# Side-chain requirements of a minibinder against GemA

A tryptophan offers its broad indole ring to the binder at the site studied here on the regulatory protein GemA from *Thalassospira*. It lies in a helix just beyond a loop that mixes hydrophobic, amide and basic side chains. The binder is a 90-residue miniprotein that meets this surface mainly through its second and third helices.

Target sequence: MSKSSTWQALNRQIRAAEKERGIDRDAHEALVLQVTGKASLGDCADSEMRKIVAHLNGTRVGFKPSAKGFVRKIWALWGSLKKAGALSATDTDAALLVFVNKHLNGRQFANIRQLDWLTYDEAAPVIEALKDWDHRVKAGGAD

Starting binder sequence: SGLLRLIQRWAGRYDGIDEEDLREFMDYVRDEIIAKITADTTENDVENYANRIVDIFRTHLRPDMSKKDIRDFKRDVKREIRRAIRRARQ

Co-folded model of the target and the binder:
Amino acid sequence: MSKSSTWQALNRQIRAAEKERGIDRDAHEALVLQVTGKASLGDCADSEMRKIVAHLNGTRVGFKPSAKGFVRKIWALWGSLKKAGALSATDTDAALLVFVNKHLNGRQFANIRQLDWLTYDEAAPVIEALKDWDHRVKAGGAD
Amino acid sequence: SGLLRLIQRWAGRYDGIDEEDLREFMDYVRDEIIAKITADTTENDVENYANRIVDIFRTHLRPDMSKKDIRDFKRDVKREIRRAIRRARQ
Repeated sequence: MSKSSTWQALNRQIRAAEKERGIDRDAHEALVLQVTGKASLGDCADSEMRKIVAHLNGTRVGFKPSAKGFVRKIWALWGSLKKAGALSATDTDAALLVFVNKHLNGRQFANIRQLDWLTYDEAAPVIEALKDWDHRVKAGGAD
Repeated sequence: SGLLRLIQRWAGRYDGIDEEDLREFMDYVRDEIIAKITADTTENDVENYANRIVDIFRTHLRPDMSKKDIRDFKRDVKREIRRAIRRARQ
């Protein structure tokens, strides 16, 4: 028996909730890492699986989770850069907002106060920039 | 302003809206939308401003809004933006 029946039931619940919310593979991997610190659901205990369910259901556990999958992906990529040592010790959540607002410069809606306020069209170039950065760090060392 | 009072009234219709989130949103509307309304603000600008306000209200503040509520809120937001344009033209 590799997984408990509870684990299997929670896995089905997580996959269904993600499908309903349009969470793709990259967003799924980012969500698991962000919530549990684990690389995959297969590494998660039942309690960690329940934390993921709570996150997807919008129940607050500390910070309020974003309703927008692409915003959750931005946070996960930022976390990946932190874990890889690509960010300075002073790079905070405020520093991410500064980075994002630089990408909004010249658009009609700039100086946003929350990542949750992004539209998909605004978020897409930010995500690609963060993906490229993450790739460089993992392929050749910290940049 | 009439737009900020409208947002406050609509937010008061729903349970569970975080007051800090609402204040931060209203500050943004004041500083980044209302402050930029001029006599030259176009109807396309009105549509874009209203869509932005409605999107943040719905997705960040997460009120339990029906489709009718969303339509009525957007209509009322546009009306208040147009009132601000008229004041700027006087």

All structures and effects described here come from computational prediction of the interface, and none is measured. Each mutant is compared with the parent, the best design up to that point, and every edit is made in the binder.

## E24F

In helix 2, binder Glu24 lies against the target's Arg113, Gln114 and Trp117 and hydrogen-bonds to Gln114. Applied to the parent, E24F is predicted to disfavor binding strongly. The mutant cannot be placed reliably on the target, but a bulky ring plausibly fits poorly at this partly polar spot.

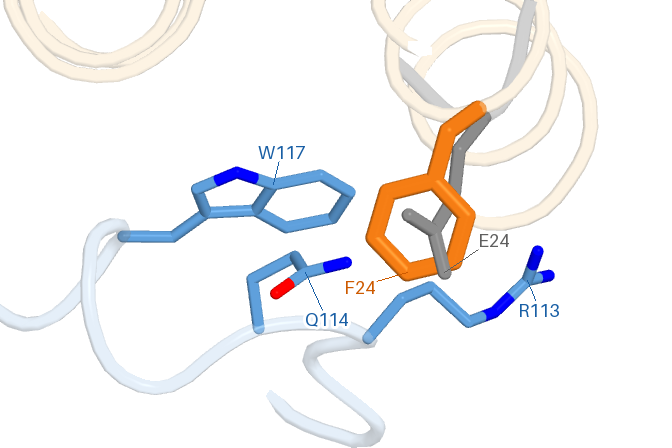
E24F is overlaid on the parent's pose, with the old side chain in gray, the new one in orange and target Arg113, Gln114 and Trp117 in blue. In every panel, a dashed line is a polar contact in that particular model; the text follows the consensus of the predictions, so the two can differ.

## D18Q + D31E

Binder Asp18 sits in a loop without lasting target contact, while Asp31 in helix 2 forms a salt bridge with target Arg113. Predicted binding after D18Q + D31E is about the same, and the parent is retained. Gln18 remains free and Glu31 keeps the bridge, although binder Glu24 no longer rests against target Gln114. The flexible arginine seems to accept either length of acid.

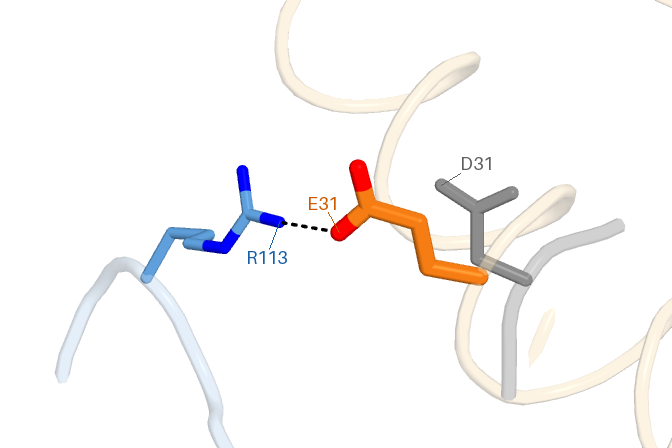
D31E is shown with target Arg113.

## N48Q + R52W

Binder Asn48 and Arg52, in helix 3, both rest on target Phe109. The former also hydrogen-bonds to target Gln108, and the latter forms a salt bridge with target Glu122. As a result of N48Q + R52W, predicted affinity decreases sharply, and no dependable complex emerges. Losing the positive charge opposite Glu122 is a likely cause, though the longer amide at 48 may contribute.

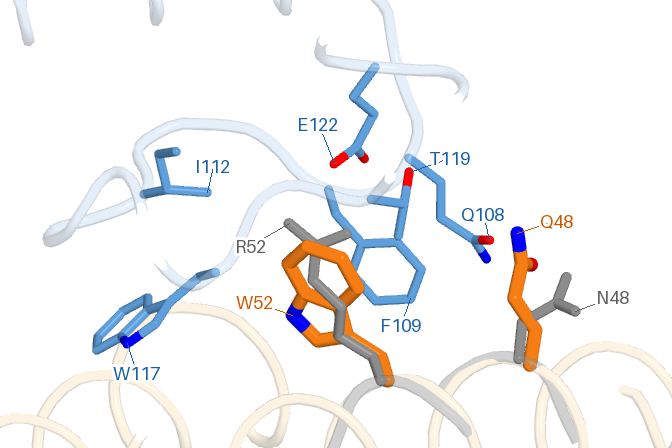
N48Q + R52W is overlaid on the parent's pose near target Gln108, Phe109, Trp117 and Glu122.

## R52M + R62Y

This mutant replaces binder Arg52, the partner of target Phe109 and Glu122, and binder Arg62, a loop residue hydrogen-bonded to the backbone of target Pro65. Applied to the parent, the pair strongly disfavors modelled binding, and the binder's placement becomes uncertain. Methionine could cover an aromatic ring but cannot form a salt bridge, which may explain the loss, although R62Y cannot be excluded.

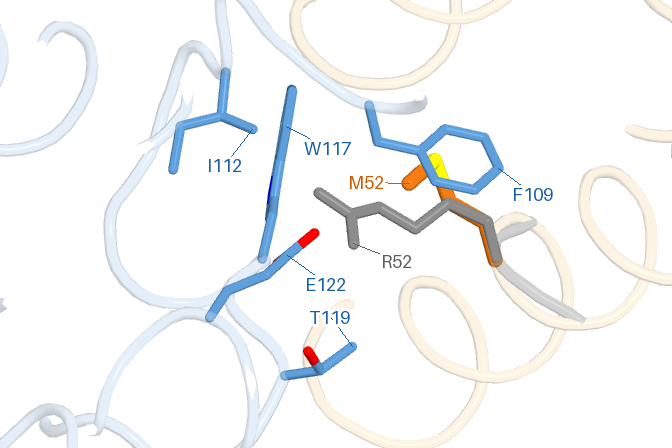
R52M is overlaid on the parent's pose near target Phe109, Trp117 and Glu122.

## F25I

Binder Phe25, in helix 2, only grazes target Trp117. Binding after F25I is predicted to be much weaker, with no reliable bound arrangement. So slight a contact does not explain the effect. The ring may instead support the binder's own packing and so position its neighbors.

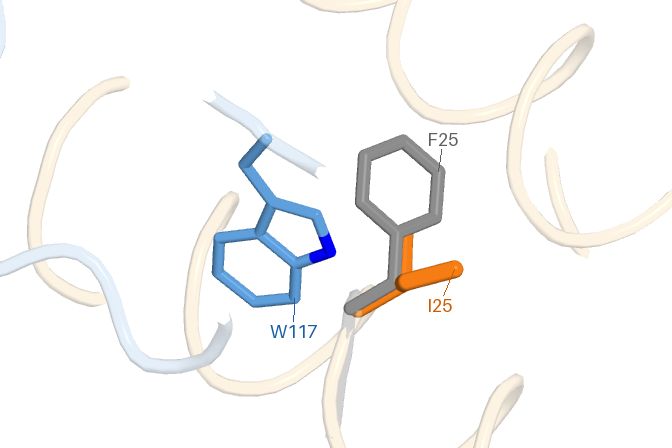
F25I is overlaid on the parent's pose beside target Trp117.

## D45E + D55N

In helix 3, binder Asp45 hydrogen-bonds to target Gln108, and binder Asp55 forms a salt bridge with target Lys68. As a result of D45E + D55N, computed affinity decreases. The complex is too uncertain for its contacts to be read, and the effect of lengthening one acid cannot be separated from that of neutralizing the other.

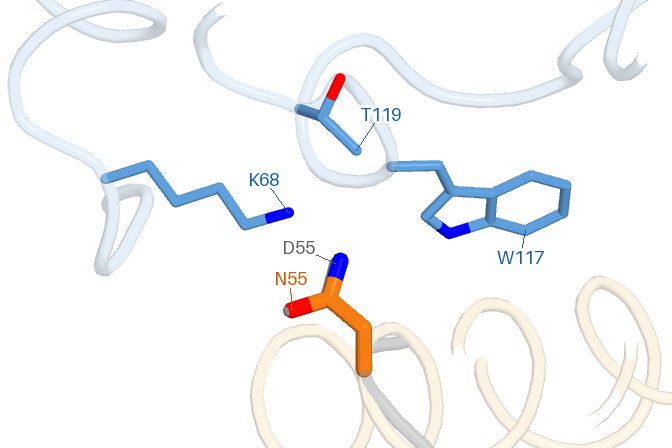
D55N is overlaid on the parent's pose near target Lys68, Trp117 and Thr119.

## E24D + R52V

Binder Glu24 meets target Arg113, Gln114 and Trp117, while binder Arg52 spans target Phe109 and Glu122. Applied to the parent, shortening both is expected to disfavor binding greatly. No trustworthy pose results. Valine has neither the reach nor the charge to engage Glu122, which could account for the loss, but Asp24 may share responsibility.

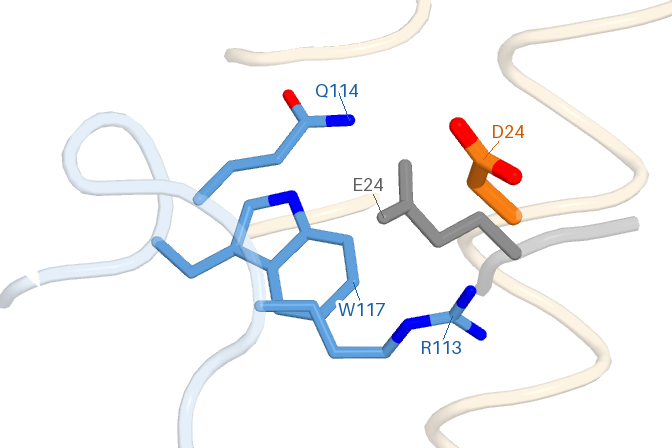
E24D is shown with target Arg113, Gln114 and Trp117.

## E32R + T59I

Binder Glu32, in helix 2, touches and hydrogen-bonds to target Asn111, and binder Thr59, in helix 3, leans on target Lys68. Modelled binding after E32R + T59I is weaker, and the docking is unresolved. Reversing a charge beside a basic target loop may be costly, as may removing a hydroxyl near a lysine.

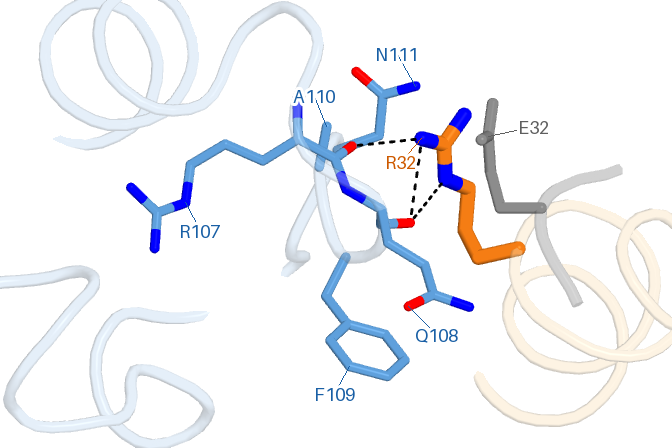
E32R is shown with the target loop from Arg107 to Asn111.

## R52K

Here lysine replaces binder Arg52, which lies on target Phe109 and pairs with target Glu122. As a result of R52K, predicted affinity increases, and this mutant becomes the parent.

Lys52 keeps both interactions and adds a hydrogen bond to the backbone of target Trp117. Elsewhere, binder Tyr28 gains contact with target Asn111, and binder His60 hydrogen-bonds to target Gln114. Binder Glu24 loses its packing against Gln114, and binder Arg62 its bond to target Pro65. Lysine probably suits the position because it preserves the charge and aliphatic stem while its compact tip can reach a backbone carbonyl.

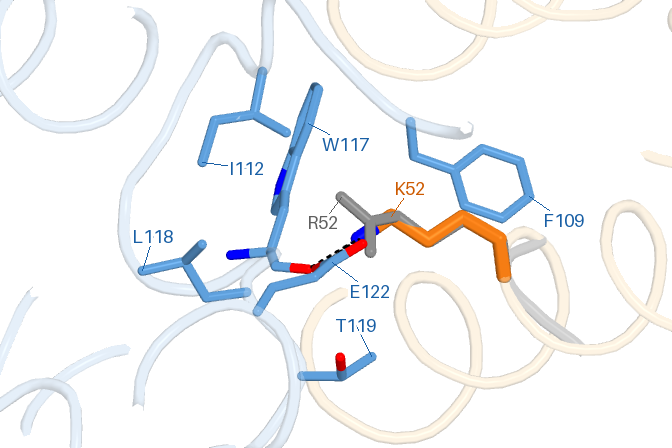
R52K is shown near target Phe109, Trp117 and Glu122, with the old binder overlaid on the new pose.

## D18Y + E20Q

Neither binder Asp18 nor Glu20, in helix 2, holds a persistent target contact in this parent. Applied to it, D18Y + E20Q is roughly binding-neutral in the prediction and is not kept. The binder shifts, its Tyr18 brushes target Asn57, and its His60 loses the bond to target Gln114. Binder Gln20 stays unengaged, so the pair seems to add little useful contact.

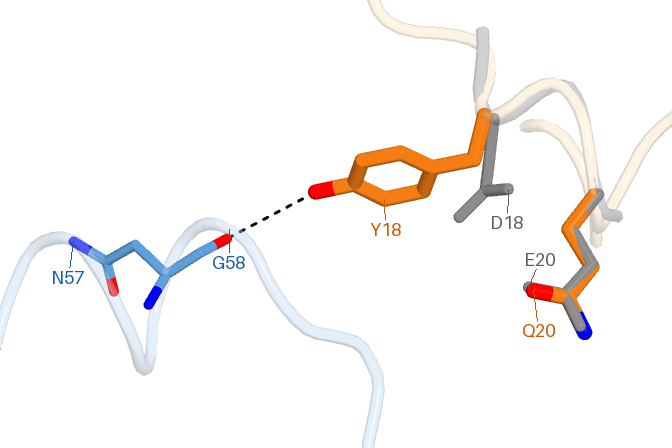
D18Y + E20Q is shown near target Asn57 and Gly58, with the old binder overlaid on the new pose.

## D18K + I56M

The binder's free Asp18 is changed along with its Ile56, which sits against target Trp117 from helix 3. Binding after D18K + I56M is computed to be weaker. Met56 still meets the indole, Lys18 finds no stable partner, and binder Arg62 now touches target Lys64. These contacts leave the loss unexplained, though methionine's flexibility or added positive charge near basic target residues could contribute.

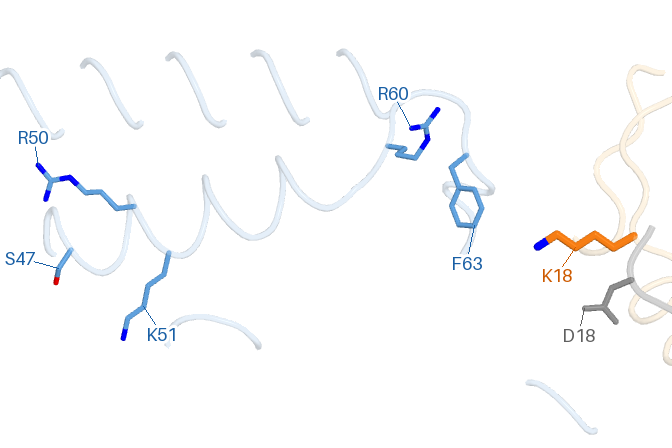
D18K is shown with target Arg50, Lys51, Arg60 and Phe63.

## D18S + L61P

Binder Asp18 and Leu61 both lie in loops and make no sustained contact with the target. As a result of D18S + L61P, expected affinity increases, and both edits pass into the parent. Neither new residue engages the target, and the only addition, binder Arg62 approaching the like-charged target Lys64, does not explain a gain. Proline may stiffen the loop after helix 3, but neither edit is tested alone.

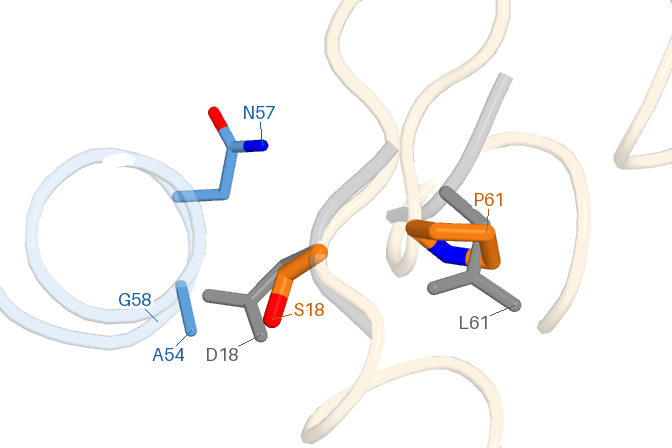
D18S + L61P is shown with target Ala54, Asn57 and Gly58, with the old binder overlaid on the new pose.

## G16A + Y28N

Binder Gly16 is a loop residue with no regular target partner. Binder Tyr28, in helix 2, nestles against target Asn111, Ile112, Arg113 and Trp117 and hydrogen-bonds to the backbone of target Ala110. Applied to the parent, G16A + Y28N heavily disfavors predicted binding, leaving no credible pose. Asparagine is probably too small to fill the ring's place, although restricting the loop glycine may also matter.

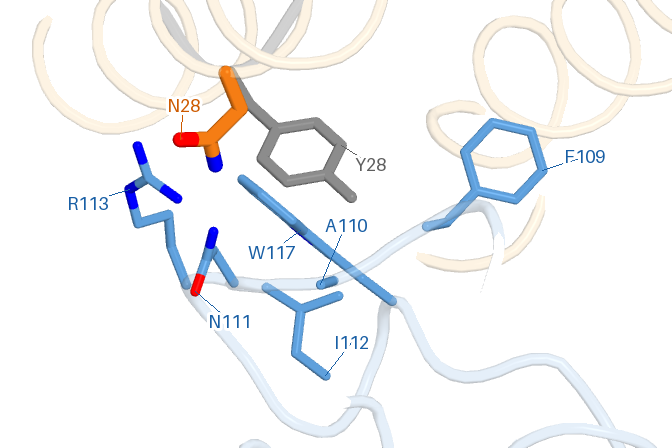
Y28N is overlaid on the parent's pose near target Ala110, Asn111, Ile112, Arg113 and Trp117.

## E19D + D55W

Binder Glu19, in helix 2, has no consistent target contact, whereas binder Asp55 forms the salt bridge with target Lys68. Predicted binding after E19D + D55W is stronger, and the pair is carried forward.

Asp19 remains unengaged. Trp55 lies against target Lys68, Trp117, Leu118 and Thr119 and hydrogen-bonds to the backbone of Trp117 and Leu118. Binder Thr59 gains a hydrogen bond to the backbone of target Asp116, while binder His60 loses its contacts with that residue. The broad indole surface plausibly outweighs an exposed salt bridge, although a contribution from E19D remains possible.

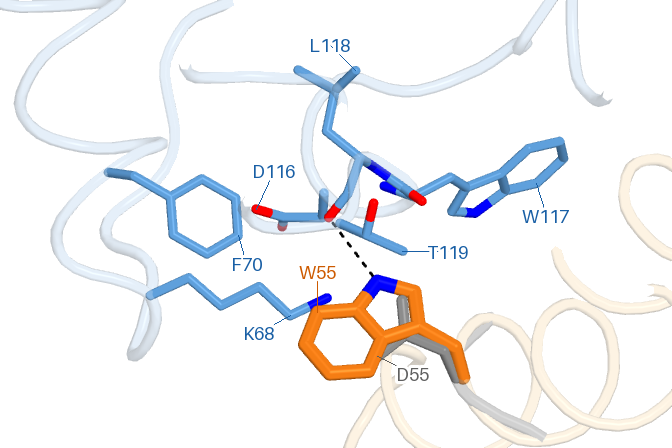
D55W is shown with target Lys68, Phe70, Asp116, Trp117, Leu118 and Thr119.

## E24S + D27N

In the current parent, binder Glu24 forms a salt bridge with target Arg60, hydrogen-bonds to target Gln114 and touches target Trp117. Its helix 2 neighbor Asp27 skims target Arg113. As a result of E24S + D27N, modelled affinity roughly holds, and the parent stands. Ser24 only brushes Arg113 and Trp117, Asn27 still skims Arg113, and binder Thr59 loses its bond to target Asp116. The glutamate's interactions thus appear dispensable in this background.

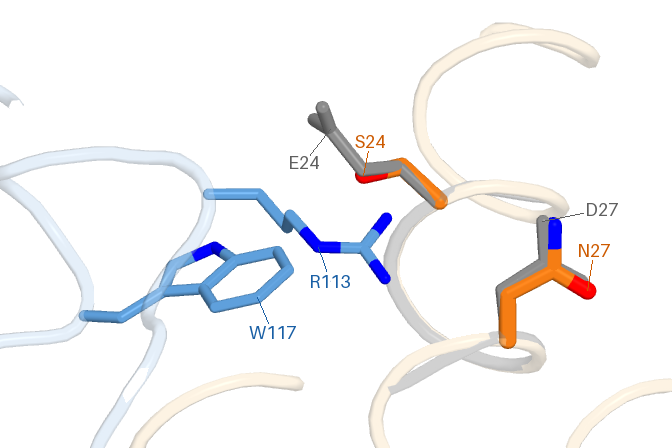
E24S + D27N is shown near target Arg113 and Trp117, with the old binder overlaid on the new pose.

## E20D + Y28L

Binder Glu20 now lies against target Arg60 in a salt bridge, and binder Tyr28 contacts target Asn111, Ile112, Trp117 and the Ala110 backbone. Applied to the parent, E20D + Y28L is computed to disfavor binding severely, and the bound geometry is unreliable. Leucine lacks both ring and hydroxyl, suggesting that hydrophobicity alone is insufficient at 28, though the shorter acid at 20 may add to the loss.

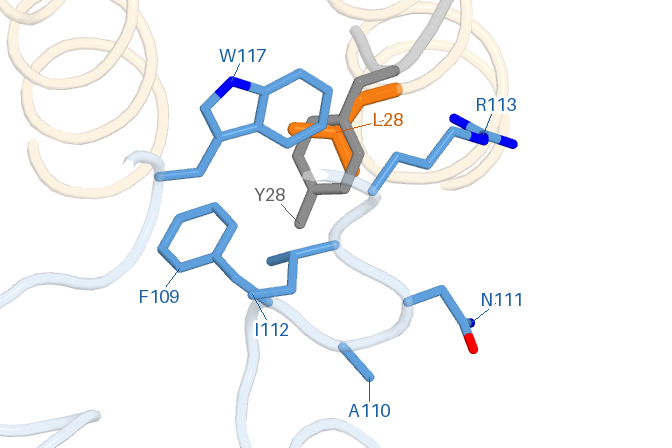
Y28L is shown with target Ala110, Asn111, Ile112 and Trp117.

## E24Y + D27S

These edits replace binder Glu24, which contacts target Arg60, Gln114 and Trp117, and binder Asp27, at the fringe of target Arg113. Binding after E24Y + D27S is predicted to be weaker. The binder shifts, Tyr24 keeps only the Trp117 contact, and Ser27 remains marginal. Since serine at 24 is tolerated and phenylalanine is not, aromatic bulk is the likelier cause, although D27S is not tested separately.

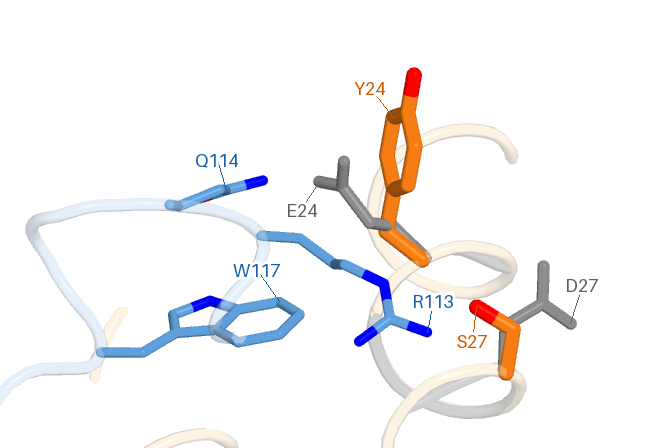
E24Y + D27S is shown near target Arg113, Gln114 and Trp117, with the old binder overlaid on the new pose.

## D18S + E19D + R52K + D55W + L61P

The best design overall is the E19D + D55W mutant, which inherits R52K and D18S + L61P. It is predicted to bind far better than the starting design, with a confidently modelled interface.

Final binder sequence: SGLLRLIQRWAGRYDGISDEDLREFMDYVRDEIIAKITADTTENDVENYANKIVWIFRTHPRPDMSKKDIRDFKRDVKREIRRAIRRARQ

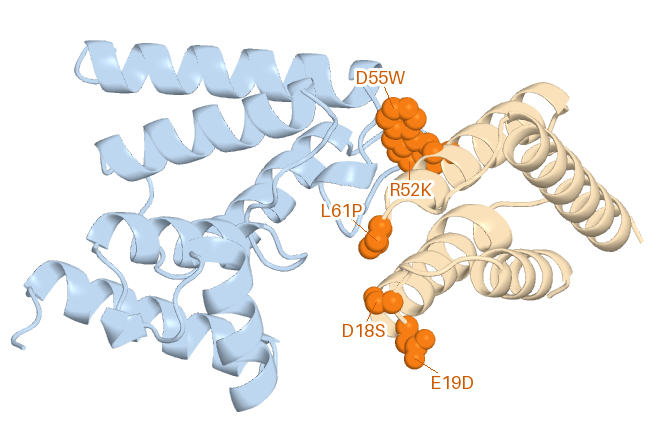
The final complex is shown with the target in pale blue, the binder in pale orange and side chains that differ from the start as orange spheres.

The predictions favor a binder that surrounds target Trp117 and Phe109 while bonding to the nearby backbone. Binder Tyr28, Lys52 and Trp55 appear central. Position 28 suits an aromatic ring with a hydroxyl, 52 a slender cation that reaches target Glu122, and 55 a broad ring against the target's Lys68 and Trp117 to Thr119. Of these preferences, only lysine over arginine is isolated by a single edit.

Binder Ile56 and His60 complete the cover of the tryptophan, and binder Ile33, Asn48 and Tyr49 that of the phenylalanine. Around them, the modelled interface uses acids: binder Glu20, Asp21 and Glu24 face target Arg60, binder Asp31 faces target Arg113, and binder Glu32 and Asp45 bond to target Asn111 and Gln108, respectively.

The predictions also favor keeping binder Phe25 despite its slight contact, and retaining Ser18 with Pro61 in the binder's loops. They tolerate either acid at 31 and a small polar residue at 24. They argue against an aromatic ring at 24 and, on the evidence of paired edits, against an uncharged residue at 52 or a smaller, non-aromatic one at 28.